Interviewer: How does the starting antibody Fv sit on its target, an FeS cluster biogenesis domain-containing protein?

Target: MDTSVVEKNSTTTTVILTELAAHQVKEAMVLEGAQGQALRVGVKGGGCSGLQYLLDFAETPLEDDLVDEQHGVKLFIDPFSAEQLSGTVIDFVDDLNGTGFKFENPNVSNSCGCGNSCNCG

Starting design: VH: QITLKESGPTLVKPTQTLTLTCTFSGFSLDSPLVEVSWIRQPPGKALEWLASIRHDDRKFNNPSLKSRLTVTKDTSKNQVVLTMTNMDPVDTATYYCARILFFLVRDGEFDVWGQGTLVTVSS VL: DIQMTQSPSSLSTSVGDRVTITCRASQGIDYELAWYQQKPGKAPKLLIYAASTLKSGVASRFSGSGSGTDFTFTISSLQPEDVATYFCQQALSYPFTFGQGTKLEIK

Structure prediction before any mutation:
């Protein structure tokens, strides 16, 4: 009997953290006293315009988390969120239009670009 | 530990200029993640945001008071200074300095506050 | 300016009761809504940001919900130490504006 060893896909890039965003996450860790922790990335809600992003610090991954590391920042992403956030870019913006982390999620197809005609049912 | 503390006069006469200093520790105003603000609360009334300042010297003033407010900083001393001209008895309030941390889903929320200082305006 | 209207202005209830406070914005603010607790003689304390996210170290009996213009703050089971005034605040744009507060007492 061949007991096949199932290799985990331990480094699947579903979310892209820009170098600038990673720098600001590390700075925020210092400001919050969370140095050495990971960034938990997630989502709740589900409609086209009702998607709410969740970012938090976490010390240890949950059992089924996808674990990644980008620019020295560890990332924990639960499987449901990983599916919803596939290809999402997390950037940081600091200009006259606003300051903060910005999510560019390709899975929310033309969410605001369809002129408020998204059928988020 | 992050702290902010307001200092300045507690009694001011009408028409005088109020100068308050916020001295903070545990963080620096060098980061684009941080904004320091002044907020006041008249006795028994709602909080009112007055002014804010950021690392790159961008300043924001409440439009209802804009000609009376000046906010400045001294990053090397971890200080932010509010100047408010032409004080009137209606300006009697507790004055707070507070921090905004632009992290994650946070935006213009004030996550840490000073203890506040009561400023009374009377002759 | 975005006006924040809070209801009720005062509330007296019993330990263990569920407490609900509402806040309405004069225009849409998405999820940019915060809730504060203020005890007499003290500075406000941030409890909830982004309408529903509990700040670290805040008791789980506190919760928030809503988006757009209508928001709700809930204490699932009132405790004696929850006696305070509670404020909402829109965090979307300058000038940041606050509700007038809800004074919570135990009868």
């Amino acid at each position: 009997m061949d007991t096949s060893v199932v290799e985990k896909n331990s480094t699947t890039t579903t979310v892209i953290l820009t170098e600038l965003a990673a720098h600001q996450v590390k700075e925020a860790m210092v400001l919050e006293g969370a140095q050495g922790q990971a960034l938990r990335v997630g989502v709740k809600g589900g409609g086209c315009s009702g998607l709410q992003y969740l970012l938090d610090f976490a010390e240890t991954p949950l059992e089924d988390d996808l674990v990644d590391e980008q620019h020295g920042v560890k990332l924990f992403i639960d499987p449901f969120s990983a599916e919803q956030l596939s290809g999402t870019v997390i950037d940081f913006v600091d200009d006259l239009n606003g300051t903060g982390f910005k999510f560019e999620n390709p899975n929310v197809s033309n969410s605001c670009g369809c002129g408020n005609s998204c059928n988020c049912g | 530990q992050i702290t902010l503390k307001e200092s300045g006069p507690t009694l001011v006469k009408p028409t005088q200029t109020l100068t308050l200093t916020c001295t903070f520790s545990g963080f620096s105003l060098d980061s684009p993640l941080v904004e320091v603000s002044w907020i006041r609360q008249p006795p028994g009334k709602a909080l009112e945001w007055l002014a804010s300042i950021r690392h790159d010297d961008r300043k924001f003033n409440n439009p209802s008071l804009k000609s009376r407010l000046t906010v400045t900083k001294d990053t090397s001393k971890n200080q932010v200074v509010l100047t408010m001209t032409n004080m009137d008895p209606v300006d009697t309030a507790t004055y707070y300095c507070a921090r905004i941390l632009f992290f994650l889903v946070r935006d213009g929320e004030f996550d840490v506050w000073g203890q506040g200082t009561l400023v009374t305006v009377s002759s | 300016d975005i006006q924040m209207t809070q209801s009720p202005s005062s509330l007296s209830t019993s330990v263990g009761d569920r407490v609900t406070i509402t806040c309405r914005a004069s225009q849409g603010i998405d999820y940019e809504l915060a809730w504060y607790q203020q005890k007499p003689g003290k500075a406000p304390k941030l409890l909830i940001y982004a309408a529903s996210t509990l700040k670290s170290g805040v008791a789980s009996r506190f919760s928030g919900s809503g988006s757009g213009t209508d928001f709700t703050f809930t204490i699932s089971s009132l405790q004696p130490e929850d006696v305070a005034t509670y404020f909402c605040q829109q965090a979307l744009s300058y000038p940041f504006t606050f509700g007038q507060g809800t004074k919570l007492e135990i009868k």

Designer: H: and L: mark heavy and light chain residues, numbered sequentially along each chain; target residues have no prefix. H:Leu33 and H:Phe103 lie against a helix around Ala28, arginines pair with Glu32 and Asp94, and the light chain meets Lys44 and Gln52. All structures and binding changes here are computed, not measured.

Interviewer: Take tryptophan in place of H:Pro32, which touches Phe92 and Asp94; leucine in place of H:Phe103, against Ala28 and Phe57; and glutamine in place of L:Ser52, hydrogen-bonded to Lys44. Keep or drop?

Designer: Drop it; predicted binding suffers badly. No reliable pose emerges, and no single mutation can be blamed.

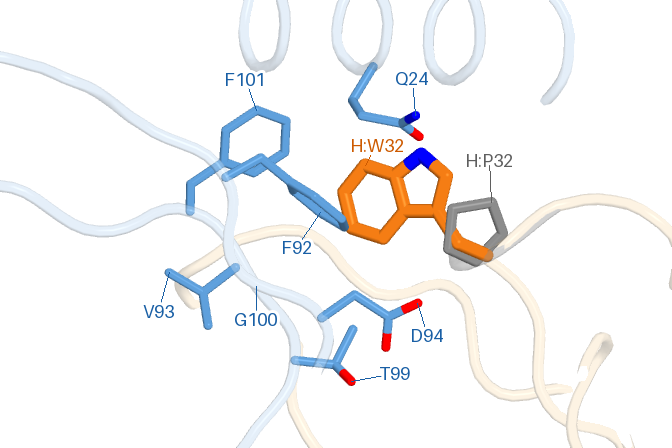
Tryptophan in place of H:Pro32, overlaid on the earlier pose near Phe92 and Asp94 (old side chain gray, new orange, target blue). The close-ups each come from a single predicted structure, whose polar contacts are dashed; the description keeps to bonds found in a majority of the models.

Interviewer: H:Arg58 bonds with Asp94 and Asp95; H:Phe102 touches Thr99. True or false: aspartate and valine in their respective places change little.

Designer: False; modelled binding deteriorates. The aspartate makes no lasting contact, valine only grazes Thr99, and H:Arg54 also releases Asp94. That acidic patch probably prefers positive partners.

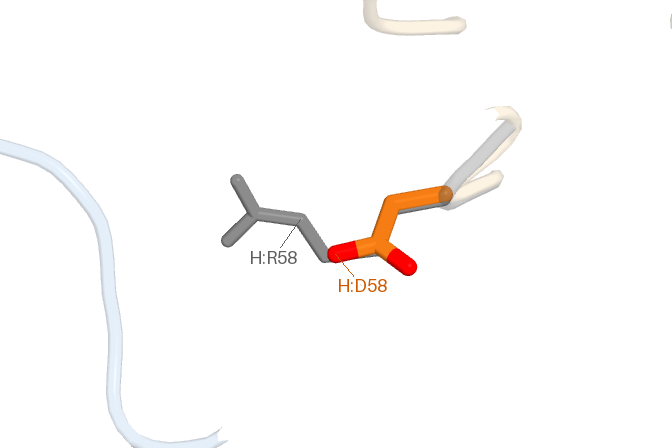
Aspartate in place of H:Arg58, with the old binder overlaid on the new pose.

Interviewer: Is binding gained or reduced with valine in place of H:Arg99, salt-bridged to Glu32, and tryptophan in place of H:Asp107, which skims Thr99?

Designer: Neither; the prediction hardly moves, so the baseline stays. Tryptophan rests on Thr99, perhaps offsetting the lost bridge.

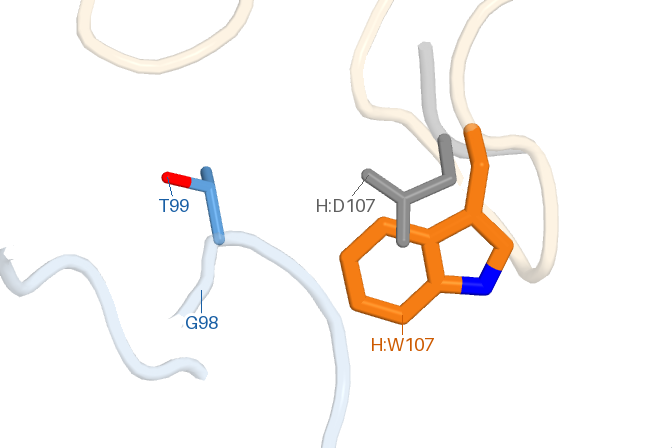
Tryptophan in place of H:Asp107, near Gly98 and Thr99.

Interviewer: Consider serine in place of H:Arg54 and arginine in place of H:His55, both Asp94 partners, plus tryptophan in place of H:Phe103, against Ala28 and Phe57. A gain-of-binding variant?

Designer: No, predicted binding falls steeply, with no dependable pose. Disrupted Asp94 bonds or crowding by tryptophan could contribute.

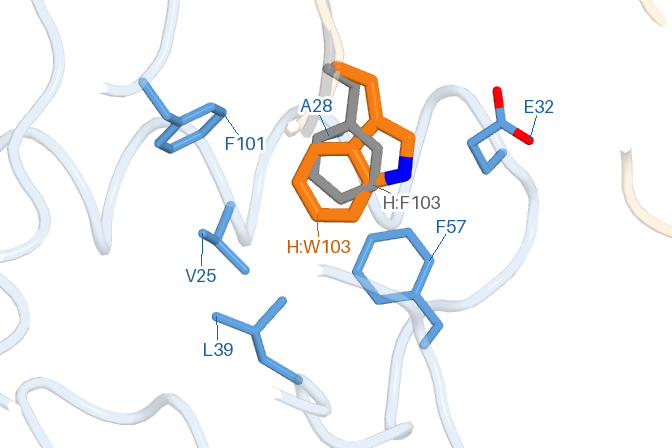
Tryptophan in place of H:Phe103, near Ala28, Leu39 and Phe57.

Interviewer: Is tyrosine in place of H:Arg106, salt-bridged to Glu32, an upgrade?

Designer: No, a predicted downgrade. Tyrosine finds no stable partner here, so the lost bridge apparently goes uncompensated.

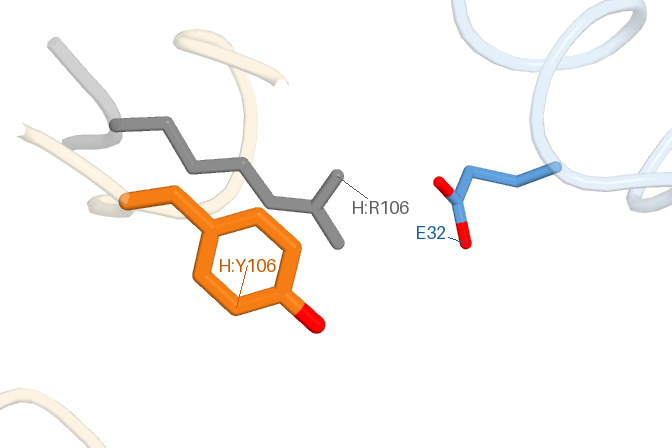
Tyrosine in place of H:Arg106, near Glu32.

Interviewer: L:Glu32 has no lasting target contact. Is binding better with tyrosine in its place?

Designer: Not better; computed binding is about level, and the baseline stays. Tyrosine makes no steady contact either, though packing shifts elsewhere.

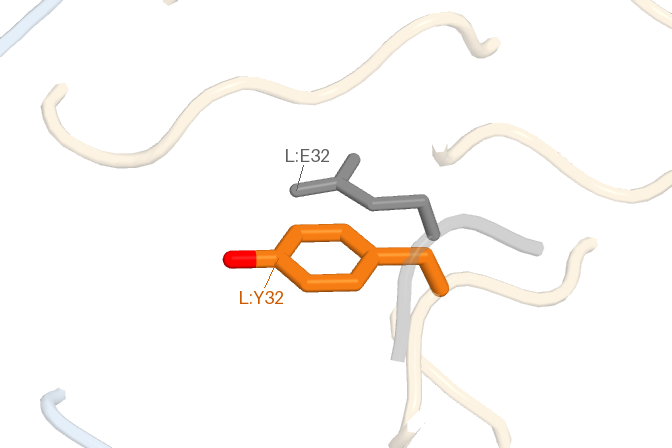
Tyrosine in place of L:Glu32.

Interviewer: Would you keep threonine in place of H:Ser31, which brushes Gln24?

Designer: Keep it as the new baseline; predicted binding improves. Threonine also brushes Leu31, perhaps through its extra methyl group, though such light contact explains little.

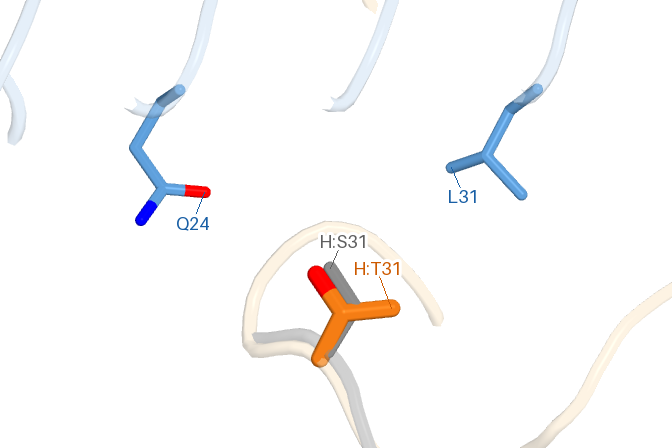
Threonine in place of H:Ser31, near Gln24 and Leu31.

Interviewer: H:Leu33 nestles between the helix and Phe92; H:Phe102 touches Thr99. True or false: histidine and threonine in their respective places change little.

Designer: False; modelled binding deteriorates sharply, without a trustworthy pose. Both mutations add polarity, which may spoil hydrophobic packing.

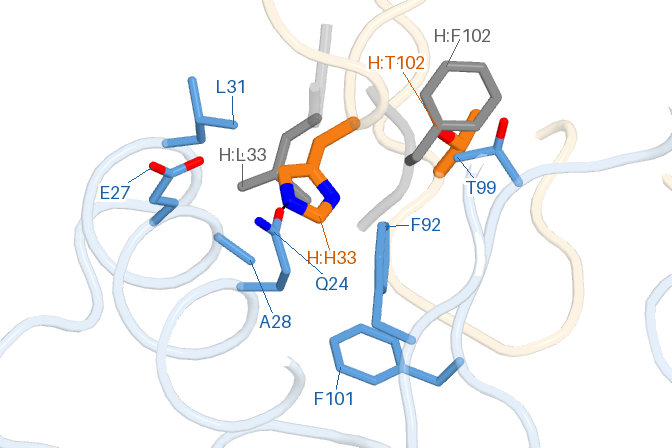
Histidine in place of H:Leu33 and threonine in place of H:Phe102, near Leu31, Phe92 and Thr99.

Interviewer: Try histidine in place of H:Thr31, which grazes the helix; valine in place of H:Leu101, on Leu31 and Glu32; and glycine in place of H:Phe103, on Ala28 and Phe57. Binding gained or reduced?

Designer: Greatly reduced in the prediction, with no clear pose. Stripping nonpolar bulk from this loop plausibly leaves gaps.

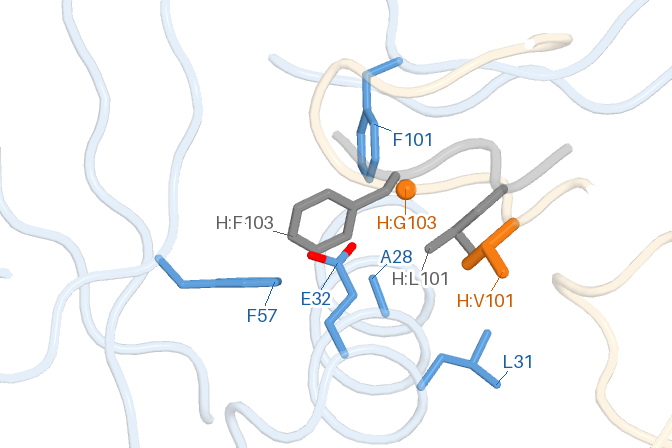
Glycine in place of H:Phe103 and valine in place of H:Leu101, near Ala28, Leu31 and Phe57.

Interviewer: Does asparagine in place of H:Leu33, against the helix and Phe92, with glutamate in place of L:Ser52, Lys44's partner, gain binding?

Designer: No, the predicted loss is large and the pose uncertain. Both polar replacements of H:Leu33 accompany steep losses, suggesting a hydrophobic requirement, though neither comes alone.

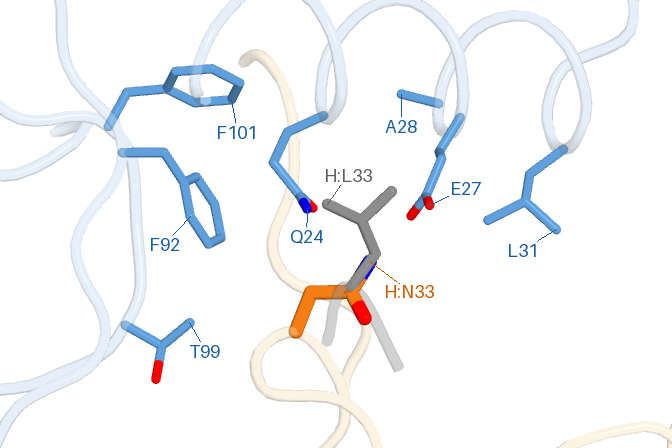
Asparagine in place of H:Leu33, near Ala28, Leu31 and Phe92.

Interviewer: H:Arg106 now only grazes Glu32, and framework residue L:Tyr49 lacks steady contact. Are tyrosine and arginine in their respective places an upgrade?

Designer: Yes, a predicted upgrade, and the new baseline. H:Tyr106 meets Asn97, and L:Arg49 hydrogen-bonds to Leu55's backbone. Packing spreads to target Phe101 and Phe103, although H:Arg99 loses its bridge. This tyrosine hurts alone in the starting design, so the accompanying arginine or the changed baseline may make the difference.

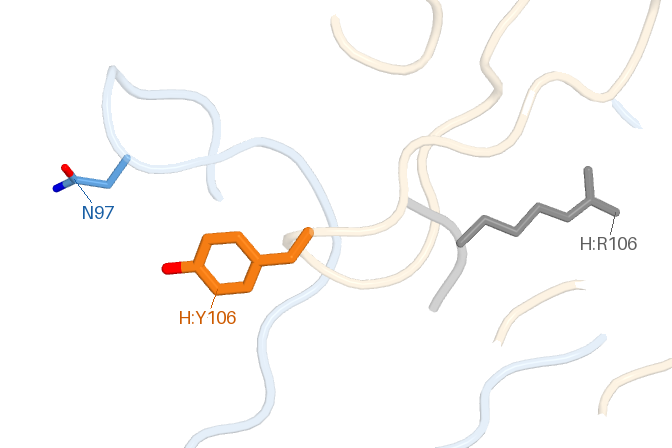
Tyrosine in place of H:Arg106 near Asn97, with the old binder overlaid on the new pose.

Interviewer: Put tyrosines in place of H:Leu104, on target Leu55 and Phe103; L:Glu32, without steady contact; and L:Thr53, skimming Leu54 and Asp56. Is binding better?

Designer: Better, the model predicts, and all three join the baseline. The pose shifts: H:Tyr104 meets Asp56, L:Tyr53 lies against Lys44 and Leu54, and L:Tyr32 stays unengaged. H:Phe103 reaches Ala28 and Leu39, and H:Arg99 regains Glu32. The benefit may come from this overall reseating.

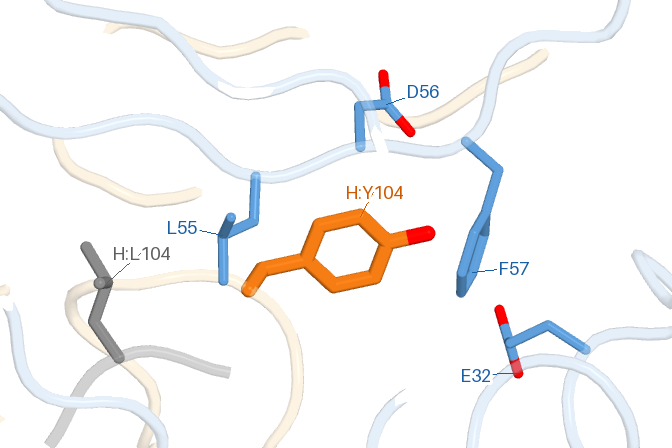
Tyrosine in place of H:Leu104 near Leu55 and Asp56, with the old binder overlaid on the new pose.

Interviewer: Keep or drop arginine in place of H:Thr31, which lightly touches Gln24 and Leu31?

Designer: Either way; predicted binding scarcely shifts, so threonine stays. Arginine forms a salt bridge with Glu27, but the cost of shedding water may cancel the benefit.

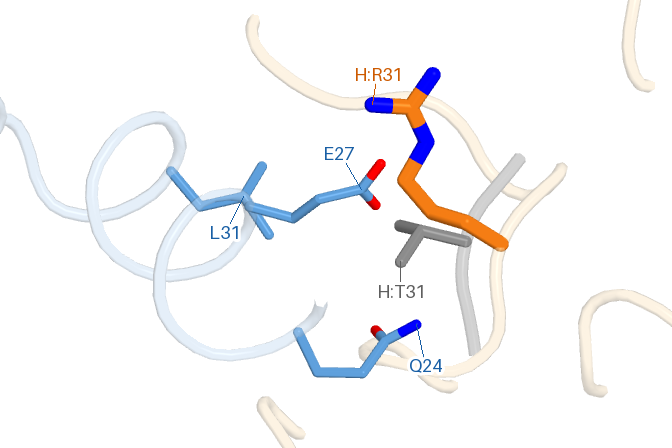
Arginine in place of H:Thr31, near Gln24, Glu27 and Leu31.

Interviewer: H:Phe103 now sits among Ala28, Leu39, Leu55, Asp56, Phe57 and Phe101; L:Tyr53 touches Lys44 and Leu54. True or false: leucine and phenylalanine in their respective places change little.

Designer: False; computed binding deteriorates. Leucine reaches only Ala28 and Glu32, whereas L:Phe53 retains both partners and adds Gln52. An underfilled pocket is the likelier cause.

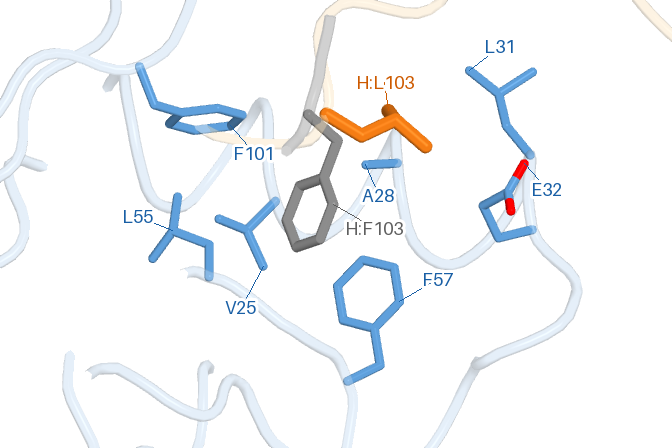
Leucine in place of H:Phe103, near Ala28, Glu32 and Phe57.

Interviewer: Is binding gained or reduced with leucine in place of H:Phe102, on Thr99, and proline in place of H:Val105, on target Tyr53, Leu54, Leu55 and Phe103?

Designer: Neither, by prediction; the baseline stands. Both replacements keep those contacts, suggesting that other nonpolar shapes can serve.

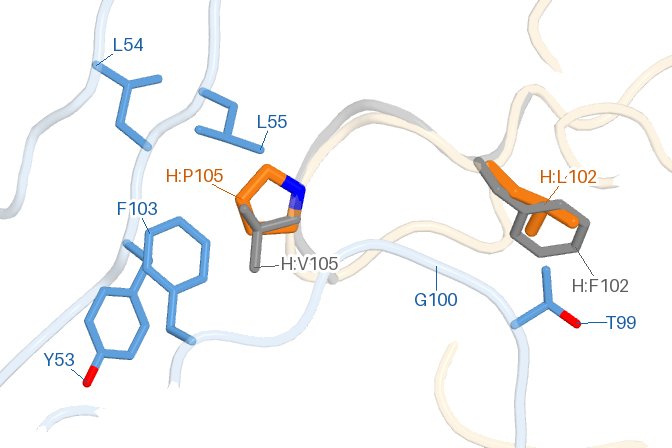
Proline in place of H:Val105 and leucine in place of H:Phe102, near Leu54, Leu55 and Thr99.

Interviewer: Is histidine in place of H:Pro32, against Phe92 and Asp94, a gain-of-binding variant?

Designer: No, it is predicted to be neutral, so proline stays. Histidine keeps Phe92 and hydrogen-bonds to Asp94, perhaps merely compensating for proline's lost rigidity.

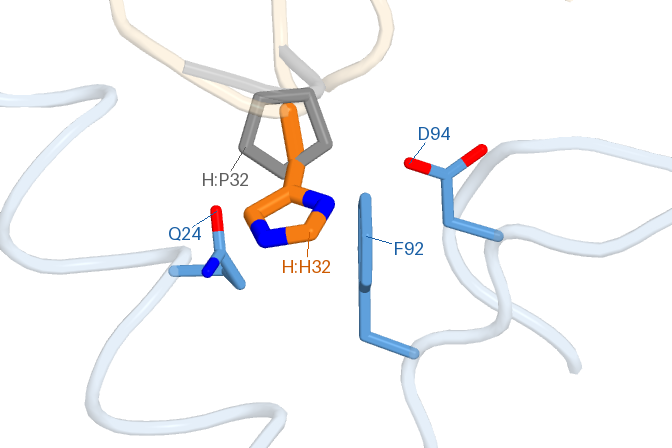
Histidine in place of H:Pro32, near Gln24, Phe92 and Asp94.

Interviewer: Is methionine in place of H:Phe27, which brushes Leu31, with alanine in place of pocket-filling H:Phe103, an upgrade?

Designer: No, a severe predicted downgrade, with no convincing pose. Emptying the pocket probably matters most, though the mutations come together.

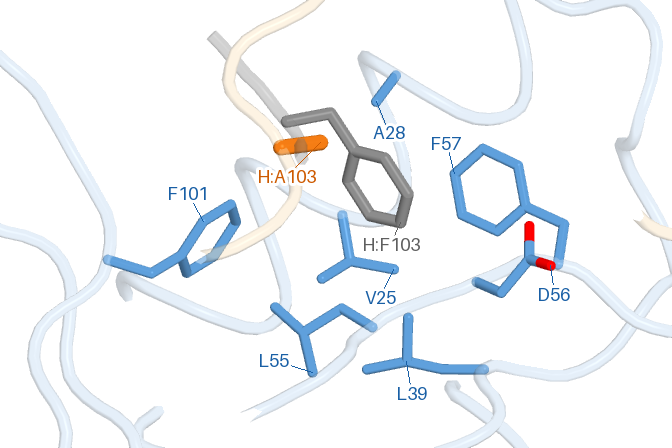
Alanine in place of H:Phe103, near Leu39, Phe57 and Phe101.

Interviewer: Which design comes out best?

Designer: The one carrying H:Thr31, H:Tyr104, H:Tyr106, L:Tyr32, L:Arg49 and L:Tyr53. Its interface is confidently modelled, and its predicted binding is far better than the starting design's.

Final design: VH: QITLKESGPTLVKPTQTLTLTCTFSGFSLDTPLVEVSWIRQPPGKALEWLASIRHDDRKFNNPSLKSRLTVTKDTSKNQVVLTMTNMDPVDTATYYCARILFFYVYDGEFDVWGQGTLVTVSS VL: DIQMTQSPSSLSTSVGDRVTITCRASQGIDYYLAWYQQKPGKAPKLLIRAASYLKSGVASRFSGSGSGTDFTFTISSLQPEDVATYFCQQALSYPFTFGQGTKLEIK

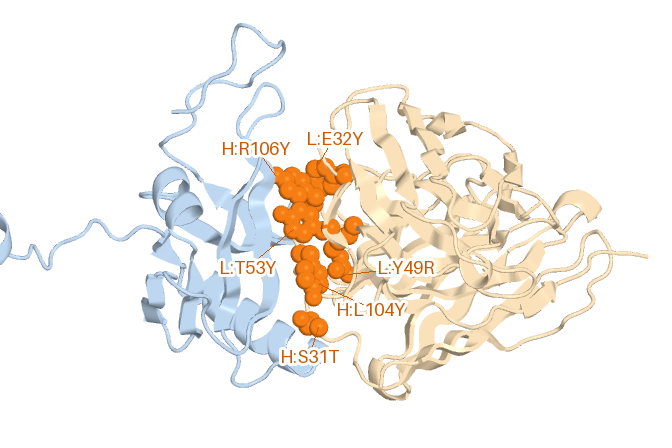
The final complex, with the target pale blue, the binder pale orange and mutated side chains as orange spheres.

Interviewer: What does this target want from a binder?

Designer: The predictions favor hydrophobic anchors: H:Leu33 between the helix and Phe92, and H:Phe103 in the pocket lined by Leu39, Phe57 and Phe101. Around them, they favor positive H:Arg54 and H:Arg58 facing Asp94, a nonpolar residue at H:105, and tyrosines at H:104, H:106 and L:53 along the Leu51 to Asp56 strand. Threonine at H:31 is the only mutation that helps on its own.

They argue against polar residues at H:33, resizing H:Phe103 and reversing H:Arg58's charge, although that evidence comes from combined mutations. An extra salt bridge or hydrogen bond from H:31 or H:32 brings no clear predicted gain.